The target is a response regulatory domain-containing protein from an unclassified member of candidate division NC10. Its binding site is a mostly helical surface where hydrophobic side chains lie among charged and polar ones.

Target sequence: MSRILVLVVSDSQTEVRVLSEIVREQSGGEAVVVGAAGRGEQALSRALALRPHVILVNVDPAKDGDLEIIPRLRGLFVDVGIIALSAQEDAGLGEDARIGGADRTVAQGRVSTALAAAIREAARLARTRQRMADQSTLEQTS

The starting design, a 72-residue minibinder: MSFEEKLEEFLFGDEFDRELLDELAAIAVSEDIDPSEVYSMMREAMREHGGDPRAAQLYFIALMMAVERERQ

Computed backbone of the complex, before any changes:
Amino acid sequence: MSRILVLVVSDSQTEVRVLSEIVREQSGGEAVVVGAAGRGEQALSRALALRPHVILVNVDPAKDGDLEIIPRLRGLFVDVGIIALSAQEDAGLGEDARIGGADRTVAQGRVSTALAAAIREAARLARTRQRMADQSTLEQTS
Amino acid sequence: MSFEEKLEEFLFGDEFDRELLDELAAIAVSEDIDPSEVYSMMREAMREHGGDPRAAQLYFIALMMAVERERQ
């Protein structure tokens, strides 16, 4: 069994509950939500404790601070995939999330068709970054 | 229990009830209920209970996934 472990960052327990079921169903059980956290320091501490493969960050374009957790997570975790889940189709929000370090952005209206693939790819990219980081460390010591 | 009452129980129960979801999907298919009317019911229920309208869309998507399973 090689499940992709997902942490959901959202301030809404209702959203977390239904997103957890969508992740499981859309991925055919390959991905599972193992925890949730609010956007502040809790997101960082839960990610450290749970060591997820992917963090799914629920962002709202109406709230300026929602995107700021992404660069903090990216800076702390090279080995974790980061997906921004946006409330609506918004090319600017998607670009800002990618600039901040998200591997993928998925509009909420597309989770039934796009989320599982995004989770798989974000996990793959995280593994690639980890391998590259490991190789860089070995080269420095030689 | 009416479709609307079951829908409200699904949205606001203490946990995600897959059996109720499948029951709602079966009713929606058998009665050919317009998906837009179901979504409108969900949004109105969330508004009346002070709920998160983003959650309404996610619950609607979950129901439509179940409807697709029922039609197969």

The binder leans mainly on its fourth helix, which covers the target's V18, L19 and I22 and reaches across to Q108 and S112. The target's acidic E15, E21 and E25 run alongside. All structures and outcomes here come from computation, not experiment. Each mutant is built on and compared with the baseline, the best design so far.

The first mutant, M to F at position 46, is predicted to bind more tightly and becomes the baseline. This helix 3 methionine only grazed the target's T14, whereas phenylalanine rests against it, probably because the broad ring fills the gap better. The binder's M65 also picks up the target's I22.

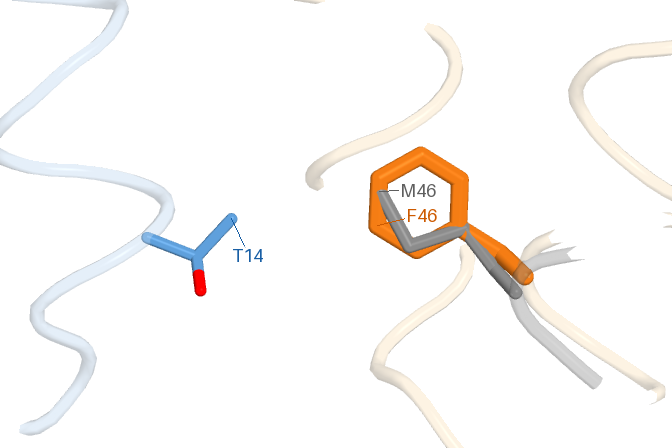
M to F at position 46 beside the target's T14, with the old side chain gray, the new one orange and target residues blue. These views use one predicted model apiece and draw its polar contacts as dashes; a bond that most other predictions lack is treated as absent in the text.

With A to M at position 62, the modelled association deteriorates, so alanine stays. It sits in helix 4, just brushing the target's V18 and I22. The mutant cannot be placed reliably, which may mean there is little room for a long side chain.

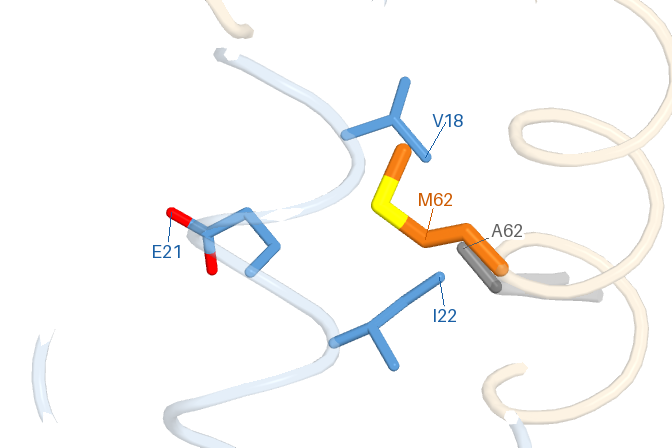
A to M at position 62, with the target's V18, E21 and I22.

Pairing I to Y at position 61 with M to S at position 65 gives a mutant expected to associate far less readily, and neither edit is kept. On helix 4, isoleucine lay against the target's G109, V111 and S112, while methionine spanned I22, E25, Q26 and S112. No dependable complex emerges. Crowding by tyrosine or lost packing with serine could be responsible.

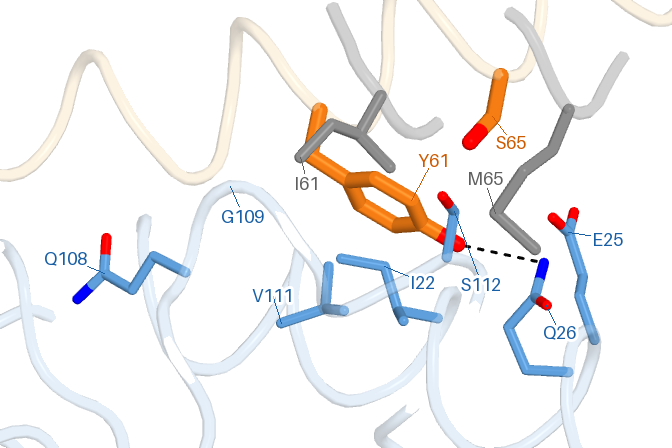
I to Y at position 61 and M to S at position 65, with the target's I22, E25, Q26, V111 and S112.

For F to W at position 46 plus I to Y at position 61, predicted binding goes down sharply, and the baseline stands. Both edits enlarge side chains already touching the target, one at T14 and the other around V111, and the binder's placement becomes uncertain. Tyrosine at 61 is a repeat suspect, though it has not been tested alone.

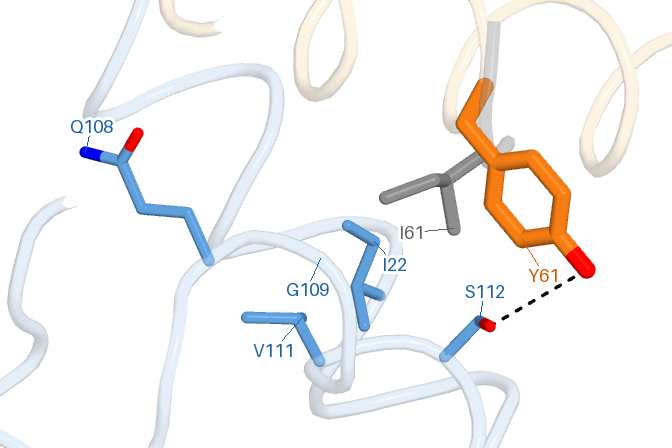
I to Y at position 61, with the target's I22, Q108, G109, V111 and S112.

Combining R to M at position 54 with I to M at position 61 brings a large loss in computed affinity, and both are dropped. The helix 4 arginine formed a salt bridge with the target's E15 and hydrogen bonds to N58, Q108 and the backbone of V59 and L85. Methionine's side chain cannot replace these, which may explain the lack of a clear pose, although position 61 could contribute.

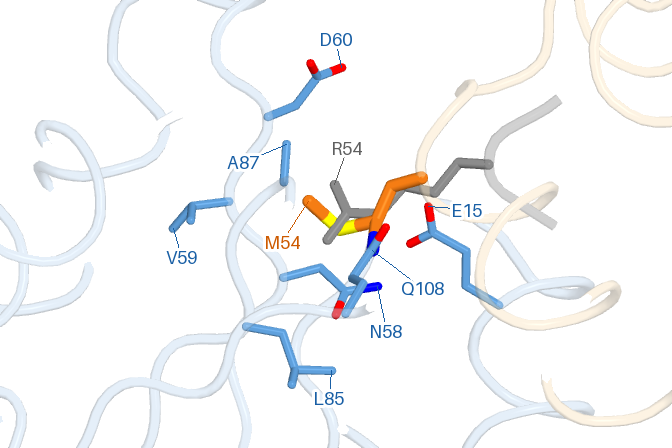
R to M at position 54, with the target's E15, N58, V59, L85 and Q108.

A mutant with D to N at position 14, A to K at position 55 and L to M at position 58 is predicted to bind far more loosely and is discarded. The loop aspartate skimmed the target's R17. On helix 4, alanine grazed the target's T14 and E15, and leucine nestled among E15, V18, L19, I22 and Q108. Disturbing this central patch is a plausible cause, but there is no trustworthy pose and no single edit can be blamed.

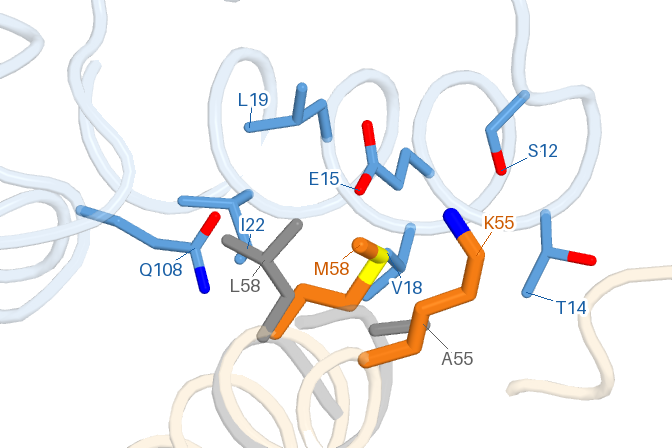
L to M at position 58 and A to K at position 55, laid onto the earlier pose near the target's T14, E15, V18 and L19.

With M to T at position 65 alone, the modelled association deteriorates badly, so methionine remains. It reached across the target's I22, E25, Q26 and S112, and without it the binder has no clear placement. Threonine is probably too short for that job, and its branched side chain is less suited to a helix.

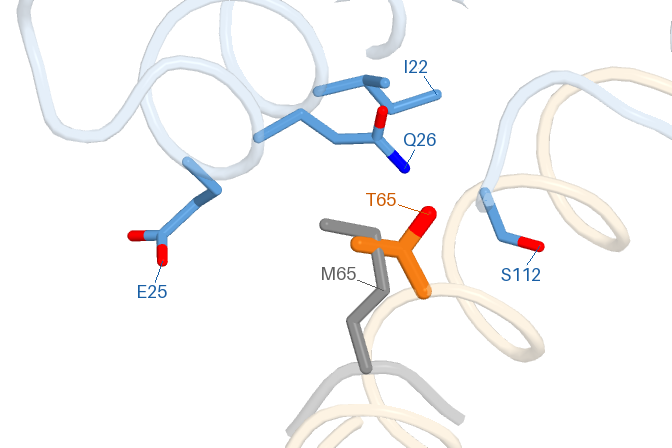
M to T at position 65, with the target's I22, E25, Q26 and S112.

After E to R at position 68, the binder is expected to associate more readily, and the edit carries forward. Neither side chain at this helix 4 position holds a steady target contact. Elsewhere, the binder's R18 gains a salt bridge to the target's E25, and the binder's D52 settles against E15. Reversing the charge may suit this acidic surface, though no direct contact shows it.

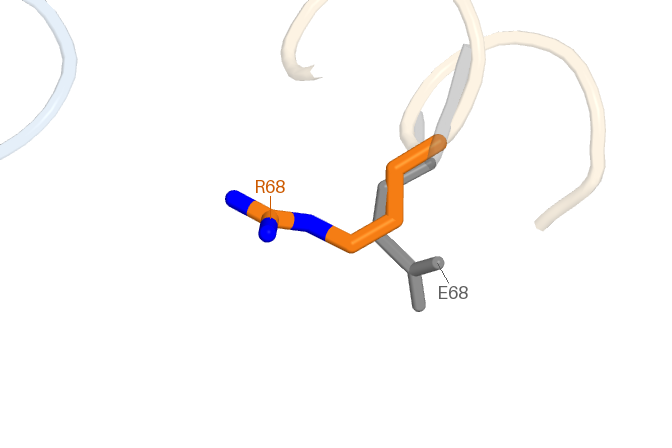
E to R at position 68, with no target residue close enough to draw.

For D to E at position 14, predicted binding goes down, and the baseline is unchanged. Both acids merely brush the target's R17. The binder's D52, M65 and R69 lose packing with the target's E15, Q26 and E25 respectively, but the local contacts do not explain why.

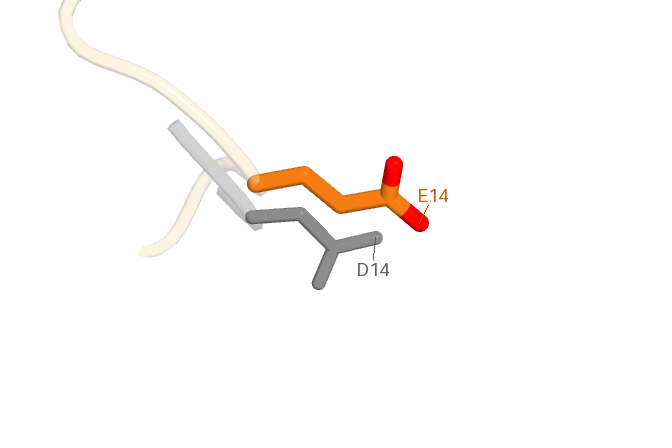
D to E at position 14, with no target residue near enough to show.

Together, L to Y at position 58 and I to A at position 61 bring a gain in computed affinity, and both join the baseline. Tyrosine keeps most of leucine's contacts, gives up the target's I22, reaches N58, L85 and V111, and hydrogen bonds to N58 and Q108. A ring tipped with a hydroxyl seems well matched to this partly polar pocket. Alanine retains only the target's S112 and may make room for the ring, though the edits are not tested separately. Meanwhile, the binder's R54 loses its hydrogen bonds to the target's N58 and V59, while the binder's G13 and R68 gain ones to R17 and S112 respectively.

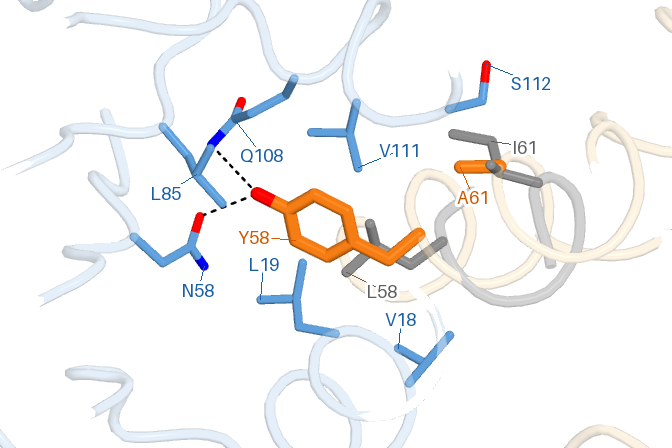
L to Y at position 58 and I to A at position 61, with the target's V18, L19, N58, L85, Q108, V111 and S112.

The mutant with R to L at position 68 and R to P at position 69 is predicted to bind much more loosely, so both arginines stay. The first hydrogen bonded to the target's S112, and the second paired with E25. Neither replacement can do the same, and proline may also disrupt helix 4. No reliable pose is found.

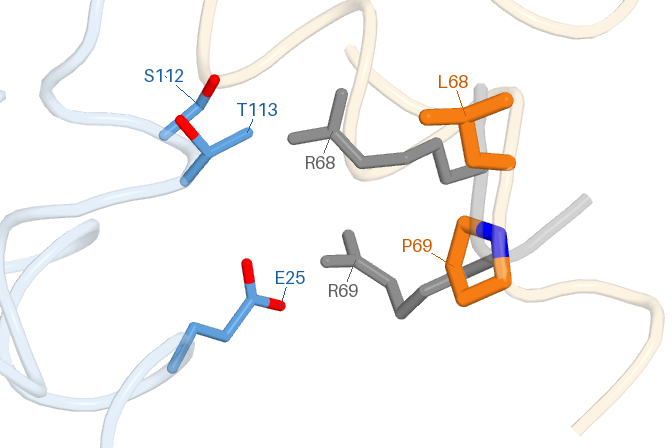
R to L at position 68 and R to P at position 69, with the target's E25, S112 and T113.

With E to Y at position 15 and R to H at position 68, the modelled association deteriorates greatly, and the pair is set aside. The loop residue at 15 only skims the target's R17 either way. Histidine loses arginine's hydrogen bonds to the target's S112 and is usually uncharged, making it the likelier cause. A new hydrogen bond from the binder's Q57 to the target's Q108 does not compensate.

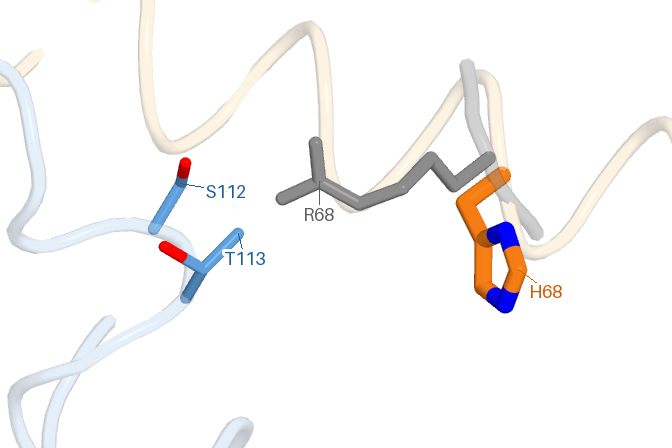
R to H at position 68, with the target's S112 and T113.

Given G to K at position 13, F to L at position 16 and R to Y at position 54, the binder is expected to associate far less readily, and none is kept. In the loop, glycine's backbone bonded to the target's R17, and phenylalanine covered R17, V18 and E21. Arginine by now paired with the target's D60. Losing loop flexibility, aromatic packing or charge could each leave the binder without a convincing fit.

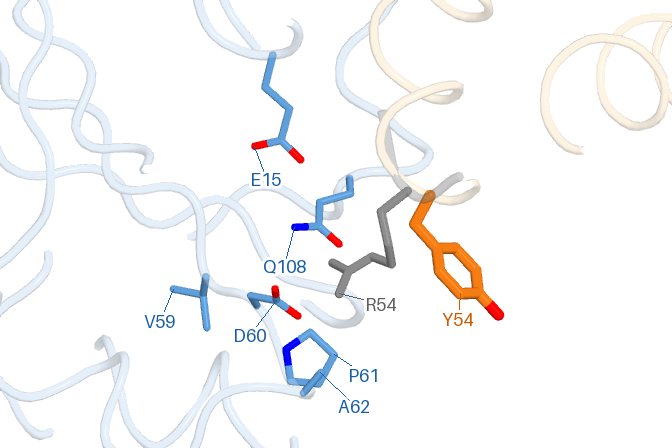
R to Y at position 54, laid onto the earlier pose near the target's E15, D60 and Q108.

For R to E at position 69, predicted binding goes down steeply, and arginine is retained. It lay against the target's E25 in a salt bridge. The mutant's pose is uncertain, but replacing that attraction with repulsion between acids is a natural explanation.

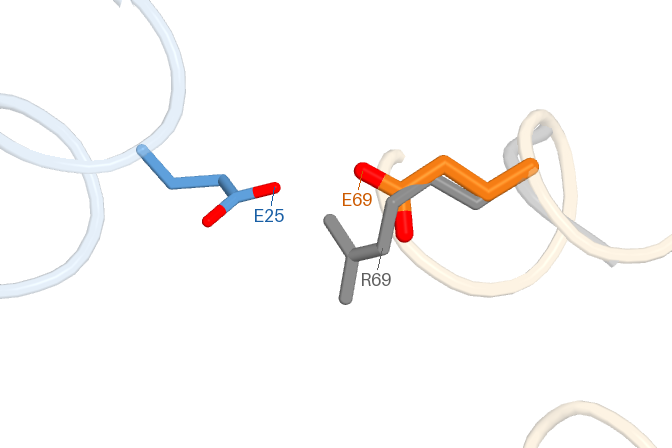
R to E at position 69, laid onto the earlier pose beside the target's E25.

The edit Q to I at position 57 yields a gain in computed affinity and enters the baseline. On helix 4, glutamine rested on the target's Q108, while isoleucine covers G109 too. Glycine leaves its backbone accessible, which probably lets a nonpolar side chain fit closely.

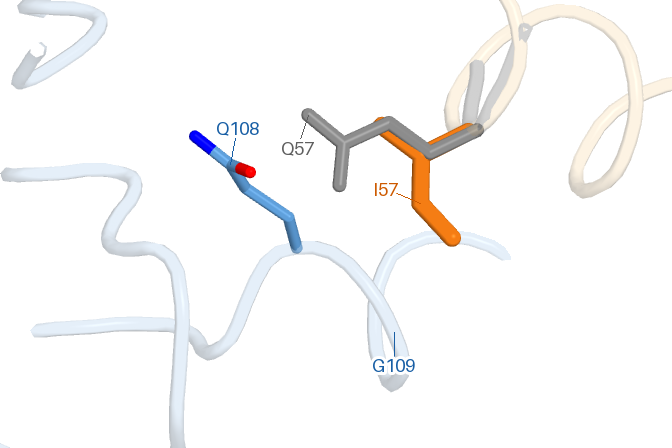
Q to I at position 57, with the target's Q108 and G109.

The mutant with F to Y at position 3 is predicted to bind far more loosely and is dropped. This helix 1 phenylalanine has no lasting contact with the target, and the mutant cannot be positioned with confidence. The added hydroxyl might disturb the binder's own fold, but the contacts offer no explanation.

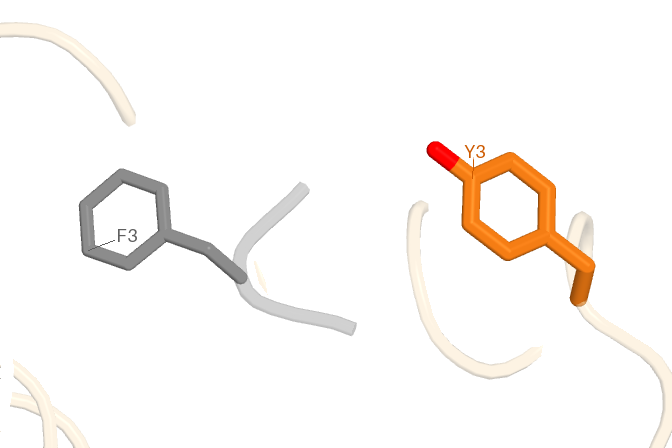
F to Y at position 3, laid onto the earlier pose, with no target residue close enough to draw.

With D to E at position 14, G to V at position 51 and L to F at position 63, the modelled association improves, and all three are kept. Valine, in a loop, meets the target's T14 where glycine had no steady contact. Position 63 in helix 4 engages the target neither before nor after. Position 14 loses a backbone hydrogen bond to the target's R17, and the binder's R18 and R68 lose bonds to E21 and S112 respectively. Valine is a plausible contributor, since glutamate alone fared worse earlier, but nothing isolates it.

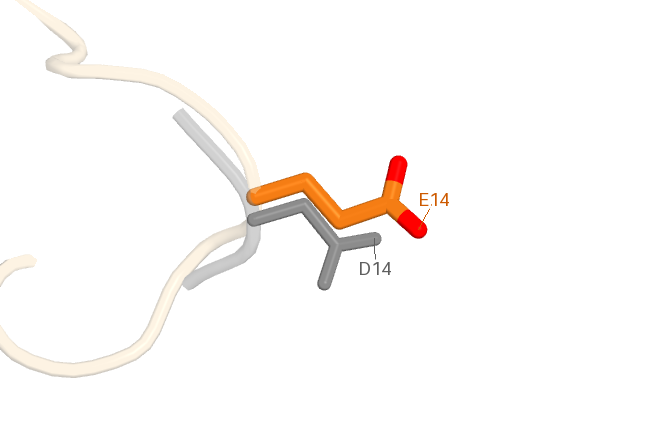
D to E at position 14, with no target residue within drawing range.

That mutant is the best design overall, with a confidently modelled interface and far better predicted binding than the start: MSFEEKLEEFLFGEEFDRELLDELAAIAVSEDIDPSEVYSMMREAFREHGVDPRAAIYYFAAFMMAVRRERQ

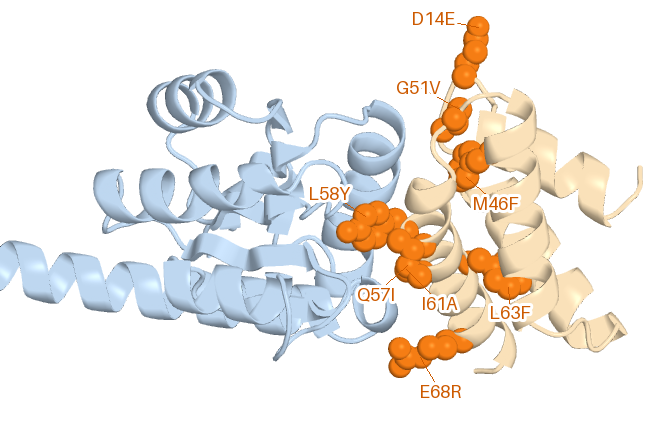
The whole final complex, with the target pale blue, the binder pale orange and side chains that differ from the start as orange spheres.

The predictions favor an interface carried by the binder's helix 4. At its center, tyrosine at 58, paired with alanine at 61, combines hydrophobic packing with hydrogen bonds to the target's N58 and Q108. Around it, they favor isoleucine at 57, a small residue at 62 and a long methionine at 65. Nonpolar side chains at binder positions 46 and 51 cover the target's T14, while the binder's aromatic F16 and Y59 cover V18.

Positive charge appears to suit the edges, with the binder's R54 facing the target's D60, its R18 and R69 facing E25, and arginine preferred to glutamate at 68. The clearest things to avoid are an acid at 69, a short polar residue at 65, a long one at 62 and tyrosine at 3. Tyrosine or methionine at 61 and losing arginine at 54 also look unfavorable, though that evidence comes only from combined edits.